# Substitutions in a minibinder against a bacterial STAS domain protein

The binder covers a helical surface of a bacterial STAS domain-containing protein, where exposed methionine, isoleucine and leucine side chains lie among serines and positively charged residues. All structures, and every gain, loss or tie described here, are computed rather than measured.

Target sequence: MEIKTSDYRVWYDPENSTVFCSGYLRLDGAEEYQPIMDLLINAINDQPAITVNLRELEFLNSSGISMLSMFVIKVRQNGKIQLIFEGSSKILWQTKSLKNLQRLMPSIKLDFA

Starting binder, 69 residues: DHEELLDKIIDLFFELMSGPKIDEKLLKKLTKLMNEFLKAVKEDDDDDDDDVFILPAIMQYLKEYMKKN

The two are predicted to dock like this:
């Protein structure tokens, strides 16, 4: 499963149970983010753990942060899934935004490089 | 401050979702807290941060849940 444009790429690696996001995500509203949400949700169905790698995601707009928040709520309500975010300490939006996601689901692991 | 209020909203939201039916008293309380949070964010000009983006996610989740039930 892959979503690729000139601005961004989102794809699932089943061997490592990892969704990779790269580039610049600035879609307009929840409806435009729905294909990405669908990809993330489909990755849950396969595994007891899921990793979301954001180390190449230079920009995520406010609608994207809300979409990630919704994904975290859905993972928590599923109840048996370990969620890991792999981020970059060099990308300013990630440190604060990903820590806020732990408020929704305290068991989230954050791995910054 | 609004960070404590956000934590209460999150706790109440998951309490609401833990029951077999939507408790109307809890829903009313949650709605009041969300309104107070939005007022507190407006008064705090220093903090236009990611905190507010949790509320749209909670609202959308409730909307989808109510549609299924």
């Amino acid at each position: 499963m892959e979503i690729k444009t000139s601005d961004y790429r989102v794809w699932y690696d089943p061997e490592n149970s990892t969704v990779f996001c790269s580039g610049y995500l600035r879609l307009d509203g929840a409806e435009e983010y729905q294909p990405i949400m669908d990809l993330l949700i489909n990755a849950i169905n396969d595994q007891p753990a899921i990793t979301v790698n954001l180390r190449e995601l230079e920009f995520l707009n406010s609608s994207g942060i809300s979409m990630l928040s919704m994904f975290v709520i859905k993972v928590r309500q599923n109840g048996k899934i370990q969620l890991i975010f792999e981020g970059s300490s060099k990308i300013l939006w990630q440190t604060k935004s990903l820590k806020n996601l732990q408020r929704l689901m305290p068991s989230i692991k954050l791995d910054f490089a | 401050d609004h960070e404590e209020l956000l934590d209460k909203i999150i706790d109440l939201f998951f309490e609401l979702m833990s029951g077999p039916k939507i408790d109307e008293k809890l829903l009313k309380k949650l709605t009041k807290l969300m309104n107070e949070f939005l007022k507190a964010v407006k008064e705090d000009d220093d903090d236009d941060d990611d905190d507010v983006f949790i509320l749209p996610a909670i609202m959308q989740y409730l909307k989808e849940y109510m549609k299924k039930n």

The binder meets the target with helices 1 and 3. Each design modifies the current lead, initially the starting binder, and is compared with it.

## Design 1: F to Y at position 14

What does adding a hydroxyl to this helix 1 ring do?

Prediction: The design ranks about the same, so the lead stays. Like F14, Y14 lies against the target's R76, Q77 and L104. It gains a hydrogen bond to the L104 backbone but loses I73, and binder E3 loses its backbone hydrogen bond to target R103. These changes may cancel.

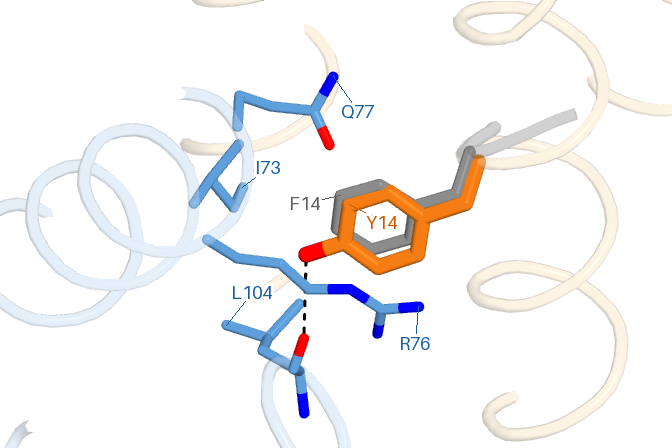
F to Y at position 14 beside target I73, R76, Q77 and L104, with the old side chain gray, the new one orange and target residues blue. These views use one predicted model apiece and draw its polar contacts as dashes; the discussion ignores those that don't recur across predictions.

## Design 2: L to V at position 12

How does a shorter hydrophobic side chain fare here in helix 1?

Prediction: The ranking hardly moves, and the lead is kept. Neither residue makes lasting contact with the target. The salt bridge to target K96 simply passes from binder D49 to D48.

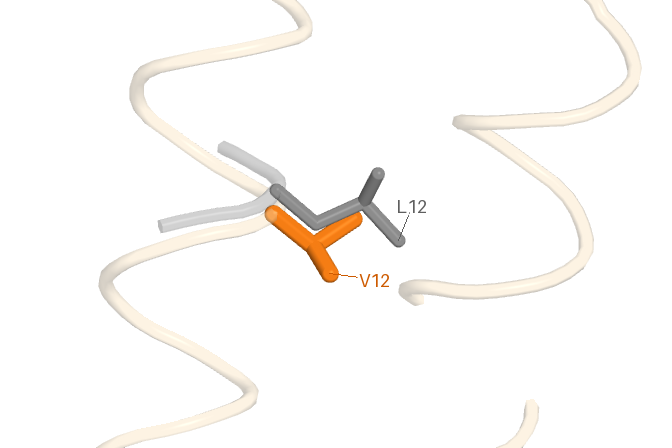
L to V at position 12, with no target residue near enough to draw.

## Design 3: D to E at position 7, E to R at position 64

What follows from lengthening a helix 1 acid and reversing a helix 3 charge?

Prediction: This design ranks far worse and is dropped. The salt bridges from D7 to target R103 and from E64 to target K74 both disappear. E7 only grazes R103, and R64 only grazes target Q34 and M70. Binder D51 picks up R103, apparently without compensating. Either substitution could be responsible.

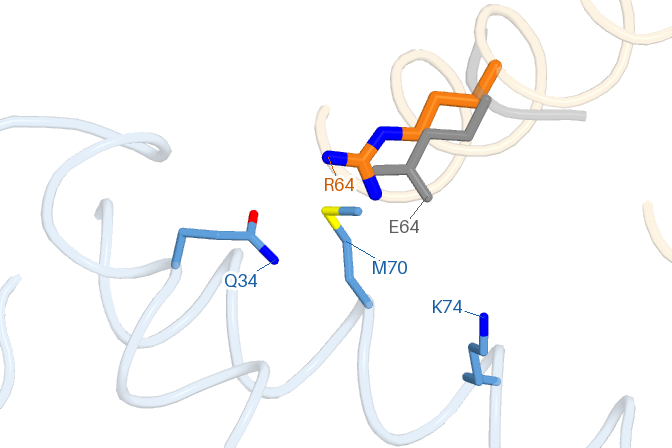
E to R at position 64, with target Q34, M70 and K74.

## Design 4: L to M at position 6

What happens with an unbranched, more flexible side chain at this helix 1 site?

Prediction: The design outperforms the lead in silico and replaces it. Both residues rest against target R103, so the local contact does not explain the gain. Elsewhere, binder D51 forms a salt bridge with R103, and D50 meets target K96 as D49 loses its bridge there. That rearrangement may contribute.

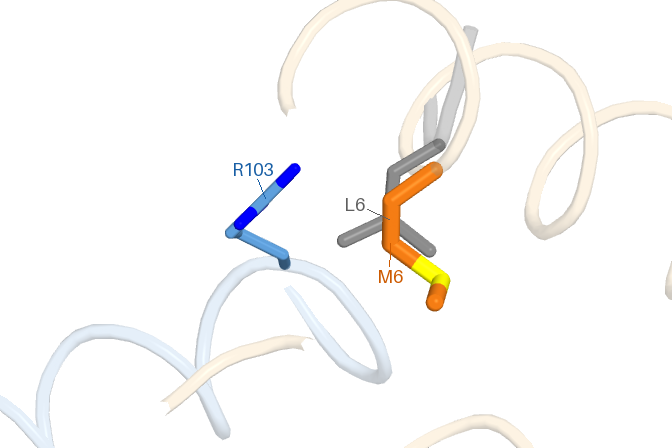
L to M at position 6, with target R103.

## Design 5: F to Y at position 14

How does tyrosine fare with M6 present?

Prediction: It ties with the current lead, which stays. Y14 again trades contact with target I73 for a hydrogen bond to the L104 backbone. The site seems to accept either ring.

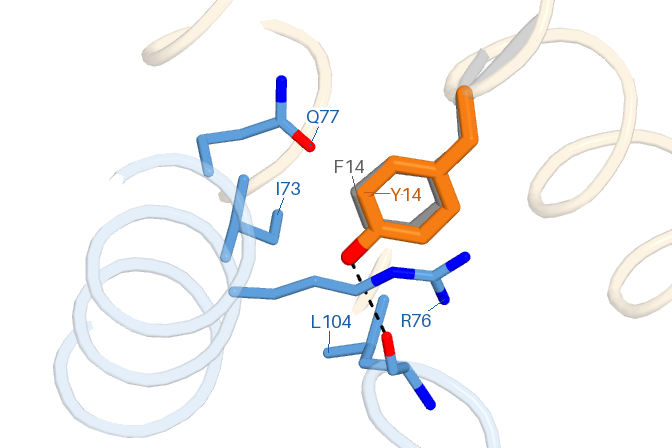
F to Y at position 14, with target I73, R76, Q77 and L104.

## Design 6: Y to K at position 61

What is the effect of exchanging this helix 3 ring for a positive charge?

Prediction: The design underperforms badly in silico and is discarded. Y61 spans target M70, I73, K74 and Q77, whereas K61 keeps only I73 and brings a like charge near K74. Binder E64 loses its salt bridge, and F14 loses Q77 and L104. The ring probably supports its neighbours' contacts as well as its own.

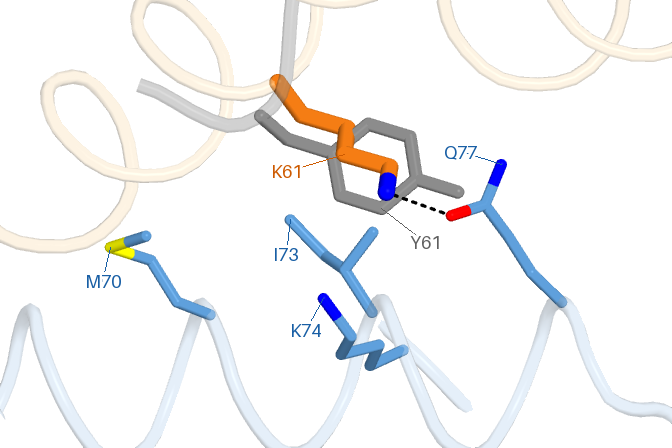
Y to K at position 61, with target M70, I73, K74 and Q77.

## Design 7: Q to K at position 60

How does lysine fare one position earlier in helix 3?

Prediction: The ranking is essentially unchanged, and so is the lead. K60 preserves glutamine's contact with target M70 and also reaches A30. Both side chains have methylene groups that can lie against methionine, which may explain the tolerance.

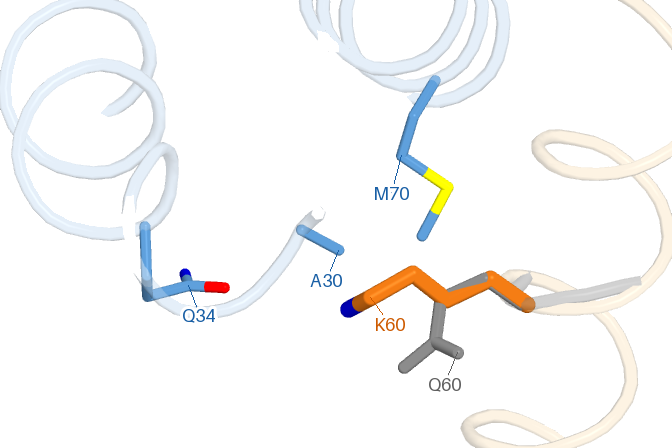
Q to K at position 60, with target A30, Q34 and M70.

## Design 8: F to A at position 14

What happens when this ring is cut back to a methyl group?

Prediction: The design ranks far worse and is set aside. No reliable pose emerges, so its contacts are unknown. Alanine presumably cannot cover the patch that F14 fills among target I73, R76, Q77 and L104.

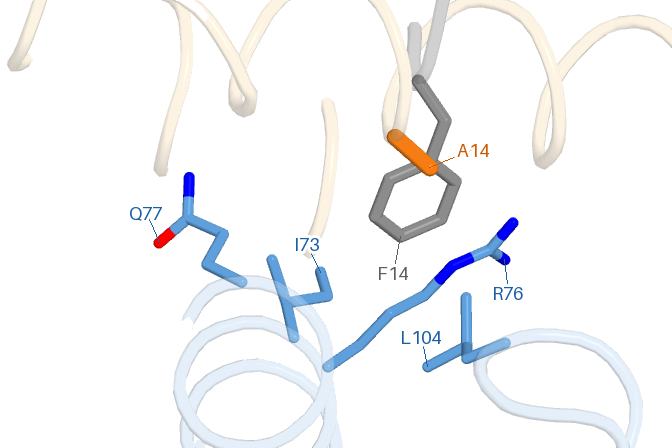
F to A at position 14, with target I73, R76, Q77 and L104.

## Design 9: M to E at position 17

What does an acid do at this position in helix 1?

Prediction: It ranks far below the current lead, which stands. M17 only brushes target Q77, and the E17 complex cannot be modelled with confidence. The contacts do not explain so large a drop.

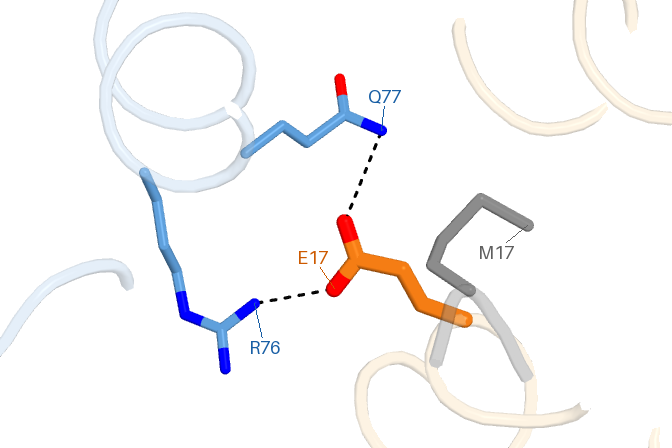
M to E at position 17, with target R76 and Q77.

## Design 10: E to S at position 3, Y to K at position 61

How does K61 fare alongside a serine early in helix 1?

Prediction: The pair ranks worse and is not kept. S3 retains the backbone hydrogen bond to target R103 and adds another hydrogen bond to it. K61 hydrogen-bonds to target Q77, but again sits near K74, and the E64 bridge is lost. The drop is smaller than with K61 alone, suggesting that S3 offsets some of it.

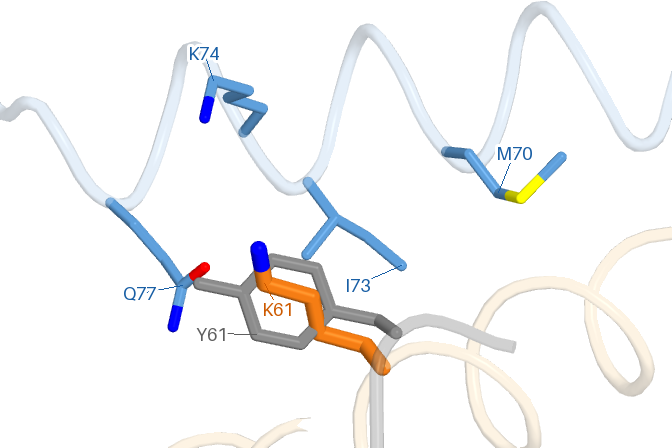
Y to K at position 61, with target M70, I73, K74 and Q77.

## Design 11: D to P at position 47, F to A at position 53

What comes of a loop proline combined with a smaller residue in helix 3?

Prediction: This design ranks better and becomes the current lead, carrying M6, P47 and A53. Position 47 has no persistent target contact before or after. A53 gives up target S62 but keeps I65 and the backbone hydrogen bond to S66. Binder D50 gains contact with S97, while I54 loses L104 and Y61 loses M70. Proline may stiffen the loop, or alanine may fit more easily, but neither is tested alone.

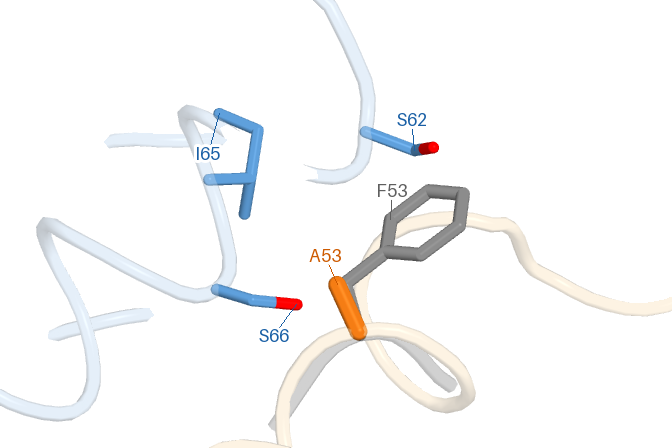
F to A at position 53, with target S62, I65 and S66.

## Design 12: Y to K at position 61

How does this lysine behave with P47 and A53 present?

Prediction: The design ranks far worse, leaving the lead in place. K61 touches target M70 and I73 but lacks tyrosine's contacts with K74 and Q77. Binder E64 again loses its bridge, and F14 loses Q77. Loss of the ring's broad coverage is the likely common cause.

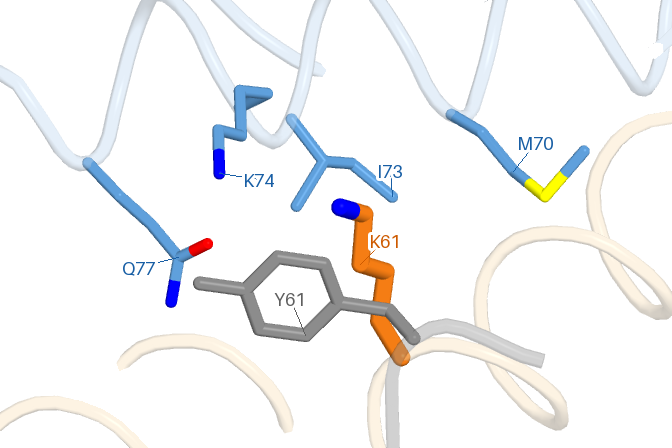
Y to K at position 61, with target M70, I73, K74 and Q77.

## Design 13: F to T at position 14, Y to W at position 61

What results from shrinking one aromatic residue and enlarging another?

Prediction: The combination underperforms heavily in silico and is dropped. T14 only skims target R76 and R103. W61 keeps I73 and Q77, adding a hydrogen bond to Q77, but loses K74. Losing the F14 ring is a plausible cause, given the alanine result; tryptophan's own effect is unresolved.

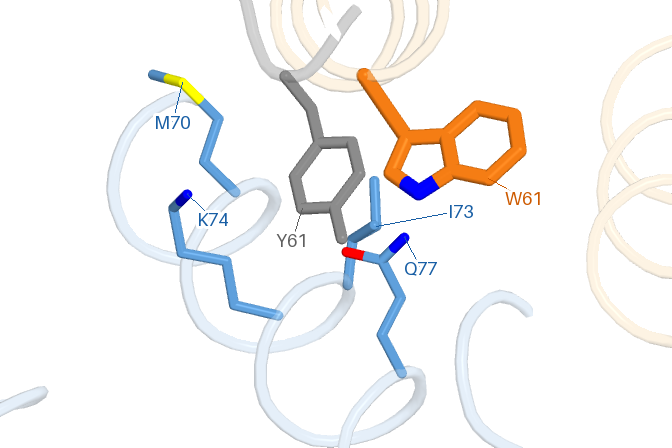
Y to W at position 61, with target M70, I73, K74 and Q77.

## Design 14: K to A at position 42

What does removing a charge from helix 2 do?

Prediction: The design ranks level with the current lead, which is retained. Neither residue engages the target steadily, consistent with a position outside the interface.

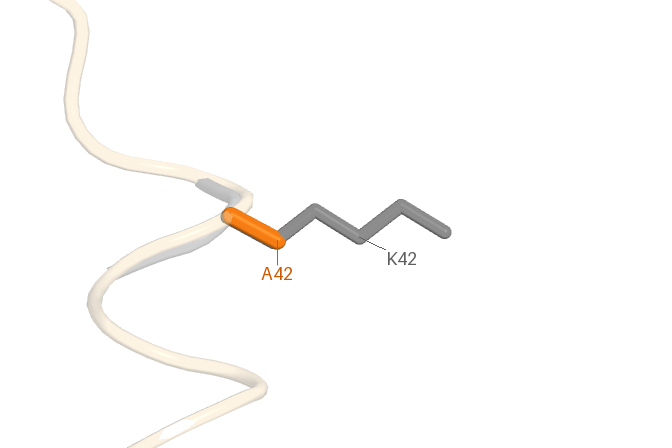
K to A at position 42, with no target residue near enough to draw.

## Design 15: D to N at position 48, I to A at position 58

What follows from neutralizing a loop acid and trimming a helix 3 side chain?

Prediction: The ranking is far worse, and neither substitution is kept. N48 loses aspartate's salt bridge to target K96, and binder D50 loses its own bridge there too. Position 58 only grazes target I73 either way, though isoleucine might support the binder's fold. The two effects cannot be separated.

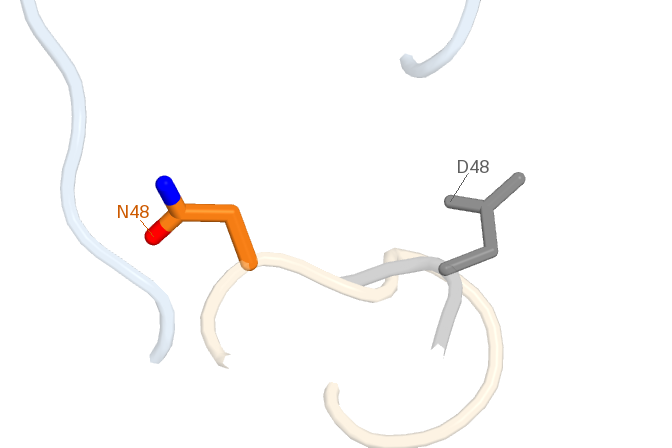
D to N at position 48, with the old binder laid onto the new pose and no target residue near enough to draw.

## Design 16: A to G at position 57, Y to K at position 61

How does K61 fare with glycine one helical turn away?

Prediction: This design ranks far worse, so the lead holds. A57 nestles against target S69 and M70, whereas G57 only brushes S66, M70 and I73 and may loosen the helix. K61 keeps just I73 and lies near the like charge of K74. Since K61 alone causes a large drop, glycine's share is unknown.

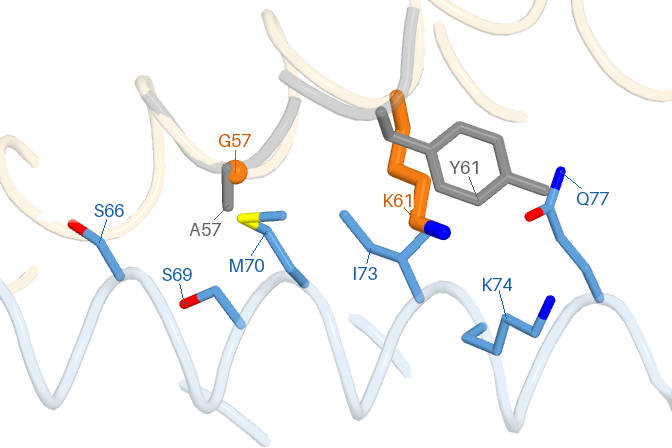
A to G at position 57 and Y to K at position 61, with target S66, S69, M70, I73, K74 and Q77.

## What the predictions favor

Design 11 is the best overall. It ranks far better than the starting binder and has a confidently predicted interface.

Final binder: DHEELMDKIIDLFFELMSGPKIDEKLLKKLTKLMNEFLKAVKEDDDPDDDDVAILPAIMQYLKEYMKKN

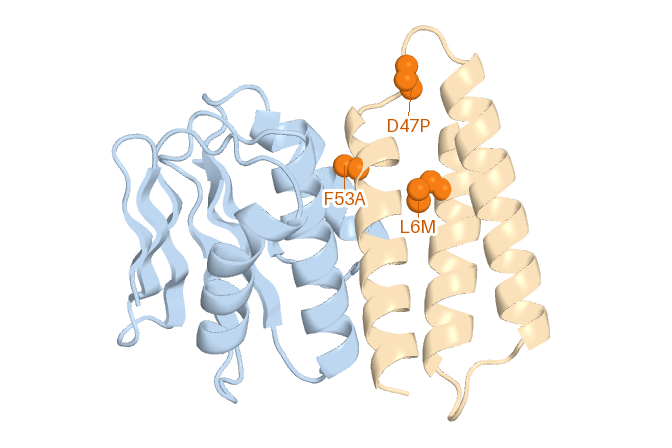
The final complex, with the target pale blue, the binder pale orange and side chains that differ from the start as orange spheres.

The predictions favor aromatic residues over the target's I73 and Q77: F or Y at binder position 14, and Y at 61. Binder I10, F13 and A57 complete the nonpolar cover across target L104, I73 and M70.

Around that centre, the favored design pairs acids with the target's positive charges: D7 and D51 with R103, D48 and D50 with K96, and E64 with K74. Evidence for these acids comes from contacts and combined substitutions.

M6 is favored, as are P47 and A53 together, while positions 12, 42 and 60 tolerate the changes tried. The predictions argue against small residues at 14, lysine at 61, glutamate at 17, and combinations that break the surrounding salt bridges.